Side-chain swaps in a minibinder for an IraD/Gp25-like protein

The starting design is a 93-residue minibinder that sets three helices against an IraD/Gp25-like domain-containing protein from Methylococcaceae.

Target: MSLLNILSAYDEKDDTDDIGDIIDNLNNILNSKQGYSYFLQNFGIPDYNHISSREIIAQAVIHDVRENIENFEPRVKLLDIVELNDDALFRLSFRIDCVVRKNARSLSMYLDPLQERYHVSSI

Starting binder: PSPFARSIRSLVLESGVPEEPKIHALRGLGSWYNANRYYIRERVKAEAAREGASPAEVAARIAEEEAGLRAQAIELLREQLQILKAEQEARQN

Structure prediction before any mutation:
Amino acid sequence: MSLLNILSAYDEKDDTDDIGDIIDNLNNILNSKQGYSYFLQNFGIPDYNHISSREIIAQAVIHDVRENIENFEPRVKLLDIVELNDDALFRLSFRIDCVVRKNARSLSMYLDPLQERYHVSSI
Amino acid sequence: PSPFARSIRSLVLESGVPEEPKIHALRGLGSWYNANRYYIRERVKAEAAREGASPAEVAARIAEEEAGLRAQAIELLREQLQILKAEQEARQN
Repeated sequence: MSLLNILSAYDEKDDTDDIGDIIDNLNNILNSKQGYSYFLQNFGIPDYNHISSREIIAQAVIHDVRENIENFEPRVKLLDIVELNDDALFRLSFRIDCVVRKNARSLSMYLDPLQERYHVSSI
Repeated sequence: PSPFARSIRSLVLESGVPEEPKIHALRGLGSWYNANRYYIRERVKAEAAREGASPAEVAARIAEEEAGLRAQAIELLREQLQILKAEQEARQN
């Protein structure tokens, strides 16, 4: 992502609760490494390279994603994050159950461990 | 573009900090700023409902608090960029 693209986000109108903007913000948060911002030590997701258990990694992801949503995307009222059994790939898959703009919604989230990238989308 | 957006752009483009650290700082700042705007608006609207404040009074209170938040965002970004610049200079020595 280029610097100019990020700067352009500061030019946008302030009063939109567009689900697309919310999903974009979630992808930005979850793909930010924790500890890069001096004044926001809890922003983003830590690496899990010191953890060998898939189950422990999944629980850490649920915890860290919950904290990031609660702190940095309050338009999402989080209800639950549920790990899904995805036998097709060696990735971690989750369903995020939430309320957005007073409507119950579910989002898909998965973690690609080879690239350490999160992908969030509407279901 | 707003005076806020121009201030952010000027600070970043004139900082001399490498691009990747600037991208990370702006992501965090943006998410922090928008989350706090949301909390200000929700709190002020809830207070107004209890007090019977007019829409104009609500708008004025939100505008005042958001102006303070924007000033805070600029100062936090300036401080972050100074730290990143100092780290860059330390690595070059």

The first helix lies against the target's Leu7, Tyr10 and Asp11. The second runs from the target's Leu3 and Ile6 to its Phe72 and Pro74, and the third covers its Tyr38 and Phe39. All structures and binding effects here come from computation, not experiment.

Each step makes two swaps in the parent, the best binder so far, so an outcome belongs to the pair.

Q: What do I23T and A35G, both in the second helix, do?

A: Predicted binding is reduced, so the parent stays. Ile23 touches the target's Leu3 and Ile6, whereas threonine keeps only Ile6. Ala35 rests on the target's Phe72 and Pro74, but glycine merely grazes Pro74. Lost nonpolar contact and glycine's flexibility may both contribute.

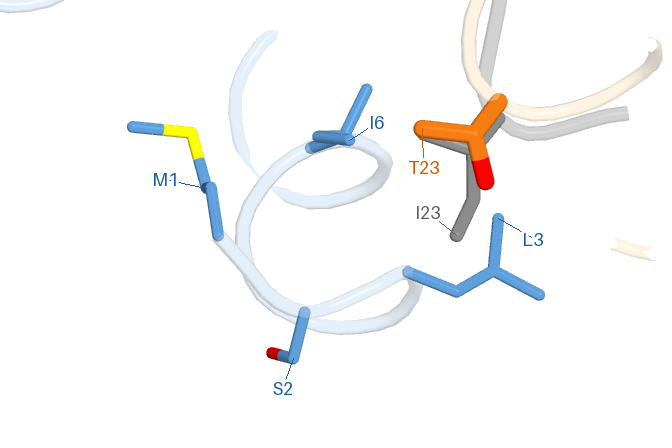
I23T near the target's Leu3 and Ile6, with the old side chain gray, the new one orange and target residues blue. Here and below, any dashes link polar atoms that lie close in one sampled model; the description keeps to bonds found in a majority of the models.

Q: How do E20S and R41P fare in the same helix?

A: The predicted effect is negative, and both are dropped. Position 20 has little contact to lose, but Arg41 forms a salt bridge with the target's Asp15. Proline removes that charge pairing and may also distort the helix.

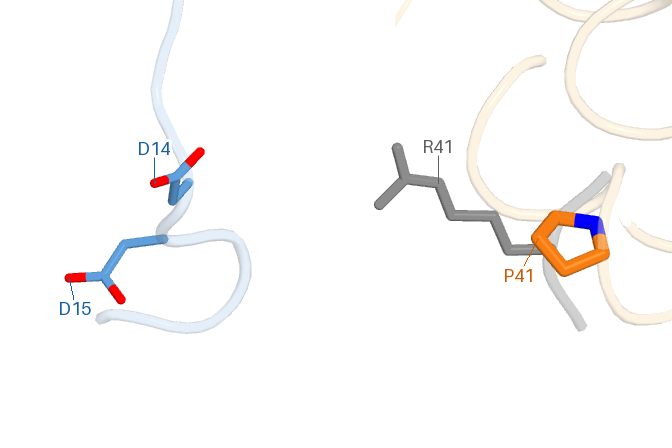
R41P near the target's Asp14 and Asp15.

Q: What about S2N, in the opening loop, with R27Q in the second helix?

A: Predicted binding is essentially unchanged, and the parent stays. Position 2 only brushes the target either way. Gln27 loosens arginine's contact with the target's Ile6, apparently at little cost.

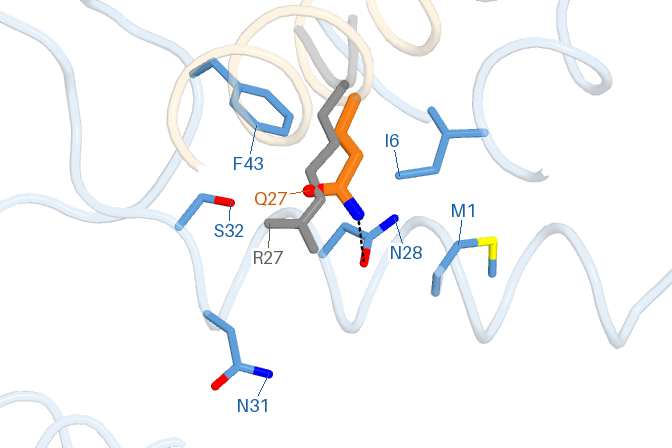
R27Q near the target's Ile6, Asn28 and Phe43.

Q: What follows from Y33A and R37K in the second helix?

A: Predicted binding is improved, and this becomes the parent. Neither position holds the target steadily before or after, so direct contacts do not explain the gain. The neighboring binder residue Asn34 gains hydrogen bonds to the target's Arg75 and Phe72 backbone, perhaps through a small repositioning, while Arg41 loses its salt bridge.

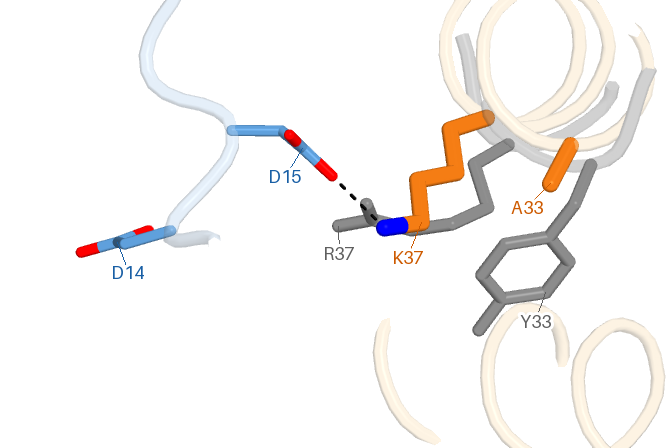
R37K and Y33A, with the target's Asp14 and Asp15.

Q: What happens when I23T is paired with E66R in the third helix?

A: The predicted effect is positive, and both carry forward. Thr23 again gives up the target's Leu3. Glu66 has no steady partner, but arginine bridges to the target's Asp15, and the binder's Arg41 now pairs with the target's Asp15 and Asp17. Replacing a negative charge with a positive one plausibly suits this acidic stretch.

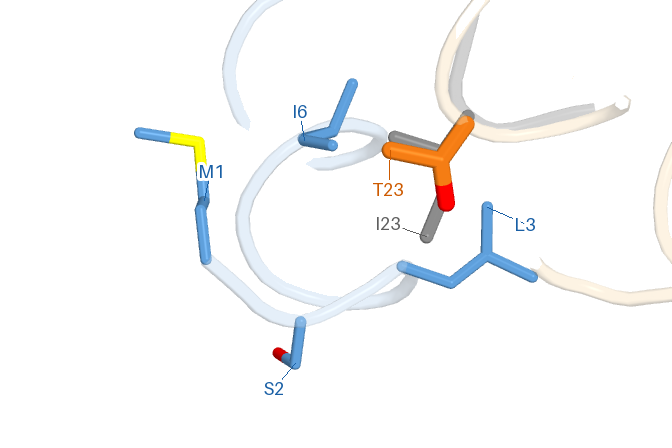
I23T beside the target's Leu3 and Ile6.

Q: How does the design respond to R27S and, in the third helix, L76I?

A: The pair is predicted to weaken binding and is set aside. Position 27 trades contact with the target's Asn28 for a hydrogen bond to its Ser32, while isoleucine, like leucine, meets its Phe39. Backbone hydrogen bonds from the binder's Leu26 and Gly30 to the target's Tyr10 disappear, which may contribute.

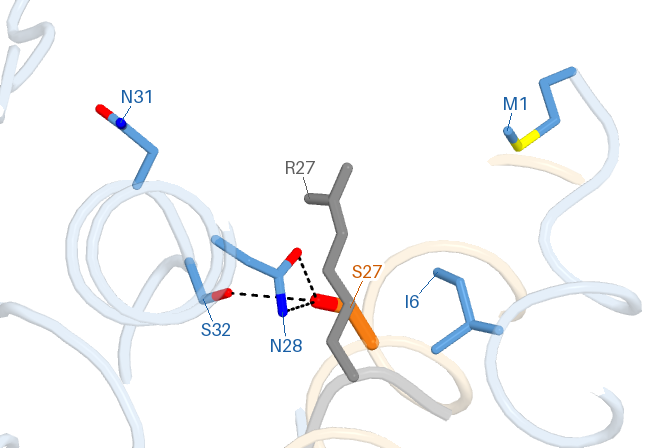
R27S near the target's Asn28 and Ser32.

Q: What is the effect of N34S in the second helix with R66K?

A: Predicted binding is reduced, so neither is kept. Asn34 hydrogen-bonds to the target's Glu73, Arg75 and Phe72 backbone; the shorter serine retains only Arg75. Lys66 loses the bridge to the target's Asp15, suggesting that positive charge alone cannot replace arginine's reach and shape.

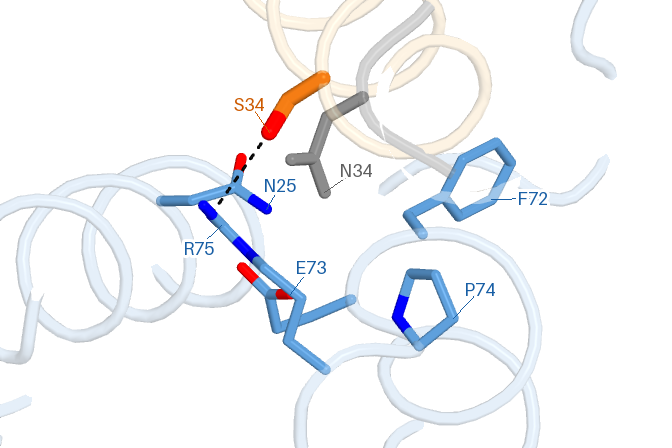
N34S near the target's Phe72, Glu73 and Arg75.

Q: And A35F with R66H?

A: Here the predicted effect is negative, leaving the parent in place. Phe35 touches the target's Phe72 but loses its Pro74, perhaps because the ring fits poorly. Histidine, shorter than arginine and mostly neutral, gives up the bridge to the target's Asp15.

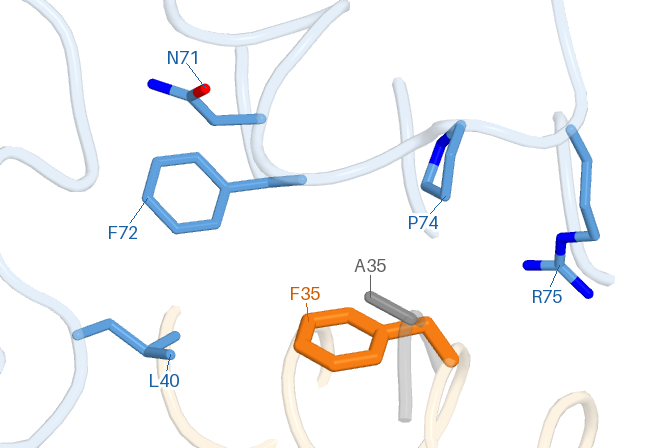
A35F near the target's Phe72 and Pro74.

Q: What comes of R27Y with E87L, late in the third helix?

A: They are predicted to weaken binding and are discarded. Tyr27 adds the target's Leu3, Ile6 and Phe43 to the existing Asn28 contact. However, leucine cannot keep Glu87's hydrogen bond to the target's Tyr38, and the binder's Ser31 loses its bond to the target's Asn25. Extra packing may not repay lost polar contacts.

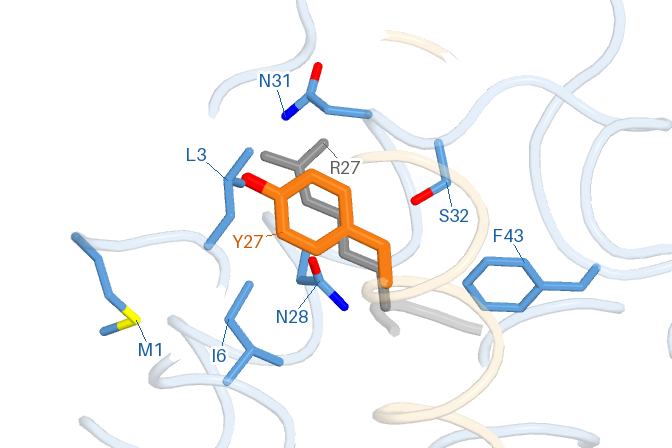
R27Y among the target's Leu3, Ile6, Asn28 and Phe43.

Q: What do G30A and A35V do to the second helix?

A: Predicted binding is improved, giving a new parent. Ala30 loses glycine's backbone hydrogen bond to the target's Tyr10, and Val35 keeps the target's Pro74 while releasing its Phe72. The pose shifts, bringing the binder's Glu20 to the target's Lys33 and the binder's Pro21 to the target's Tyr36. Alanine may steady the helix and valine may fill its space better, but their shares cannot be separated.

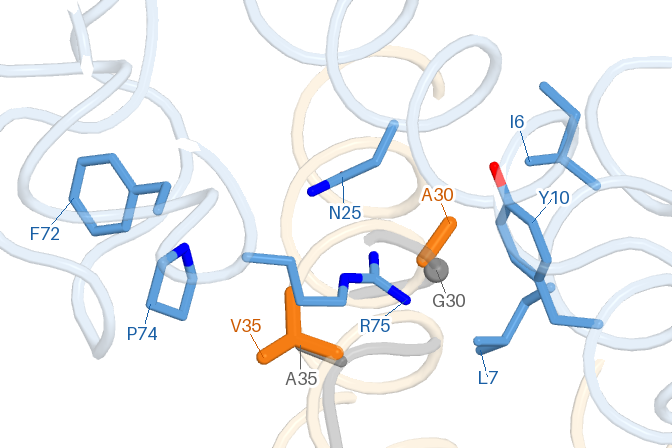
A35V and G30A near the target's Tyr10 and Pro74, with the old binder laid onto the new pose.

Q: How does L26P, in the second helix, fare with V35A?

A: Predicted binding is greatly reduced, and the parent stays. Pro26 still touches the target's Leu3, and Ala35 regains its Phe72, but the new contacts of the binder's Glu20 and Pro21 vanish. Alanine served at 35 in earlier parents, so a helix-disrupting proline is the likelier cause.

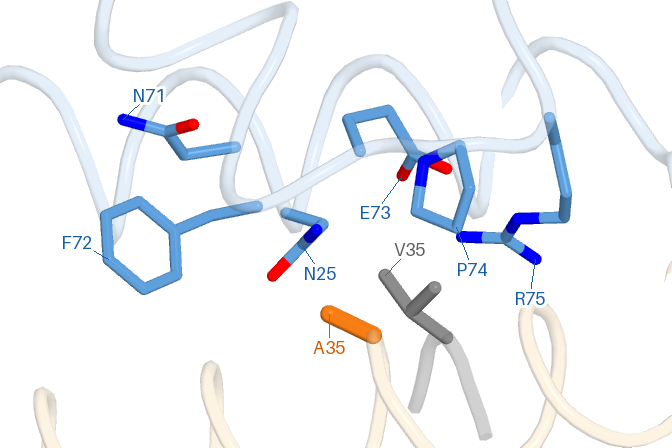
V35A near the target's Phe72 and Pro74.

Q: What happens with R27Q and N34R?

A: The predicted effect is neutral, so neither is adopted. Gln27 keeps arginine's contacts with the target's Asn28 and Ser32. Arg34 forms a salt bridge with the target's Asp21, but sits close to its positive Arg75, formerly a hydrogen-bond partner. Attraction and repulsion may cancel.

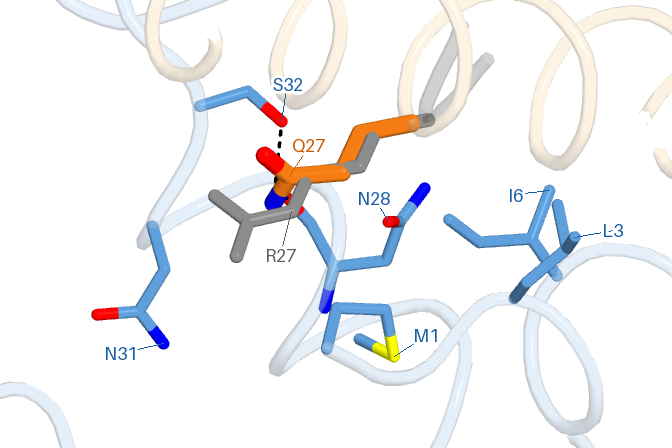
R27Q near the target's Asn28, Asn31 and Ser32.

Q: What about L26A with V35E?

A: The predicted effect is strongly negative, and both are rejected. Alanine scarcely reaches the target's Leu3, which Leu26 covers. Glu35 loses the target's Pro74 and puts a charge near its nonpolar Leu40 and Phe72. Both swaps probably sacrifice hydrophobic packing.

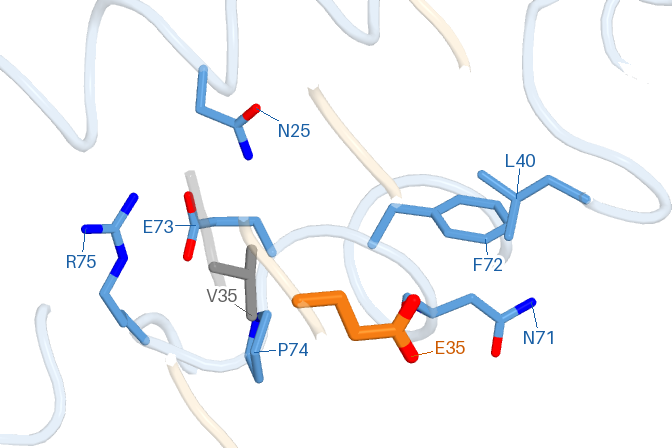
V35E near the target's Leu40, Phe72 and Pro74.

Q: How do F4Y in the first helix and A25P in the second turn out?

A: They are predicted to weaken binding and go no further. Position 4 moves from the target's Leu7 and Asp11 to its Tyr10. Ala25 makes only glancing contact, whereas proline meets the target's Tyr38. The binder's Glu20 and Pro21 lose their partners, possibly because proline bends the helix.

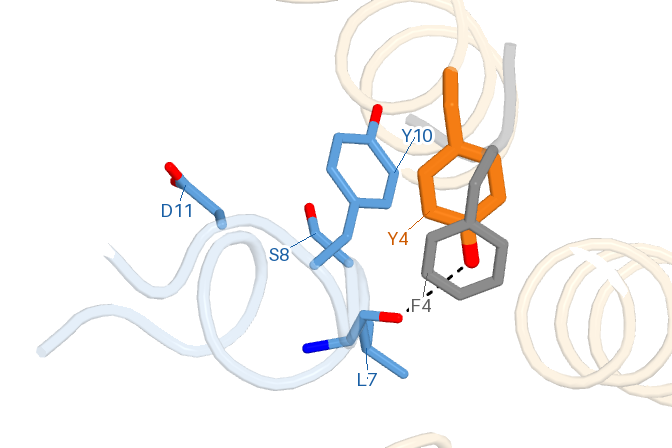
F4Y near the target's Leu7, Tyr10 and Asp11.

Q: What is the result of V35I with L76F?

A: Predicted binding is about unchanged, and the parent is retained. Ile35 keeps the target's Pro74 and adds its Arg75, while Phe76 covers its Phe39 as leucine does. Both sites seem to accept these larger nonpolar groups.

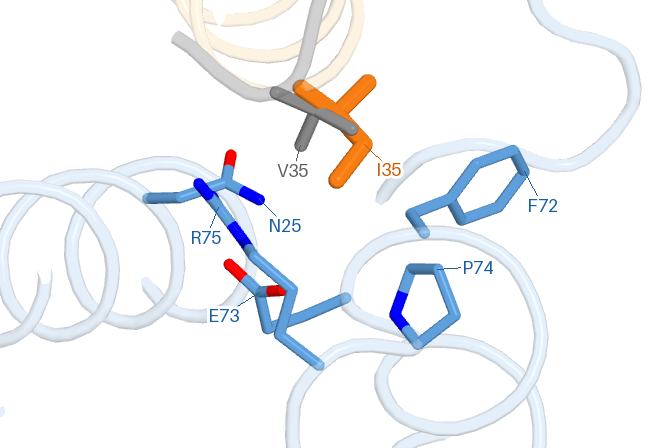
V35I near the target's Pro74 and Arg75.

Q: What do R70Q and L76E do in the third helix?

A: Predicted binding is sharply reduced, so the parent stands. Glutamine loses Arg70's salt bridge to the target's Asp11, and Glu76 hardly touches its Phe39. Losing a charge pair and placing an acid beside an aromatic ring could both be costly.

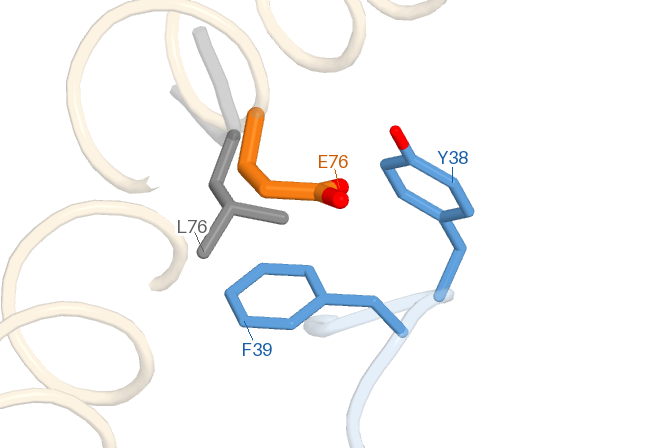
L76E near the target's Tyr38 and Phe39.

Q: And V12W in the first helix with I83M in the third?

A: Predicted binding stays about the same, and neither is kept. Trp12 exchanges the target's Leu4 for its Leu3, and Met83 lies on its Tyr38 as isoleucine does. One nonpolar contact seems to substitute for another.

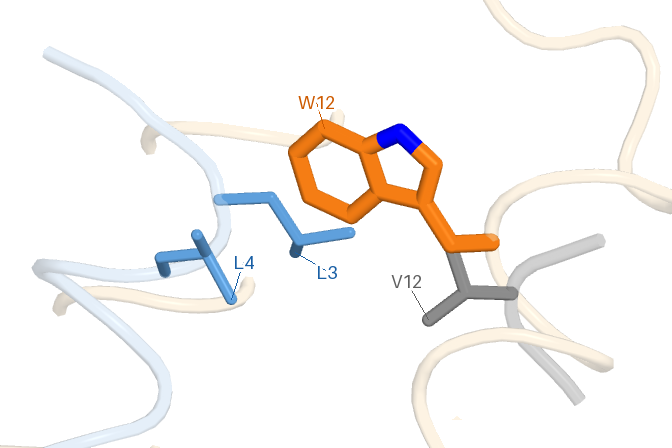
V12W near the target's Leu3 and Leu4.

The best design carries I23T, G30A, Y33A, A35V, R37K and E66R. Its predicted binding is much improved over the start, and its interface is modelled with confidence.

Final binder: PSPFARSIRSLVLESGVPEEPKTHALRGLASWANVNKYYIRERVKAEAAREGASPAEVAARIAEERAGLRAQAIELLREQLQILKAEQEARQN

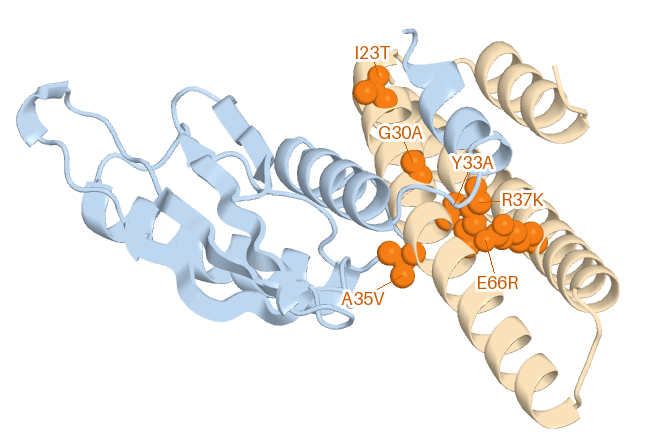
The final complex, with the target pale blue, the binder pale orange and side chains that differ from the start as orange spheres.

For this target, the predictions favor nonpolar side chains at three binder positions: leucine at 26 against the target's Leu3, valine or isoleucine at 35 against its Pro74, and leucine or phenylalanine at 76 against its Phe39. They also favor arginines at 41, 66 and 70, facing the target's acidic Asp11, Asp15 and Asp18. Position 34 suits a polar group able to reach the target's Asp21 or Arg75, position 27 accepts arginine or glutamine, and alanine at 30 and 33 accompanies predicted gains.

Although every swap is judged in a pair, the predictions argue against new prolines in the second helix, acids at 35 or 76, glycine or phenylalanine at 35, and lysine or histidine at 66.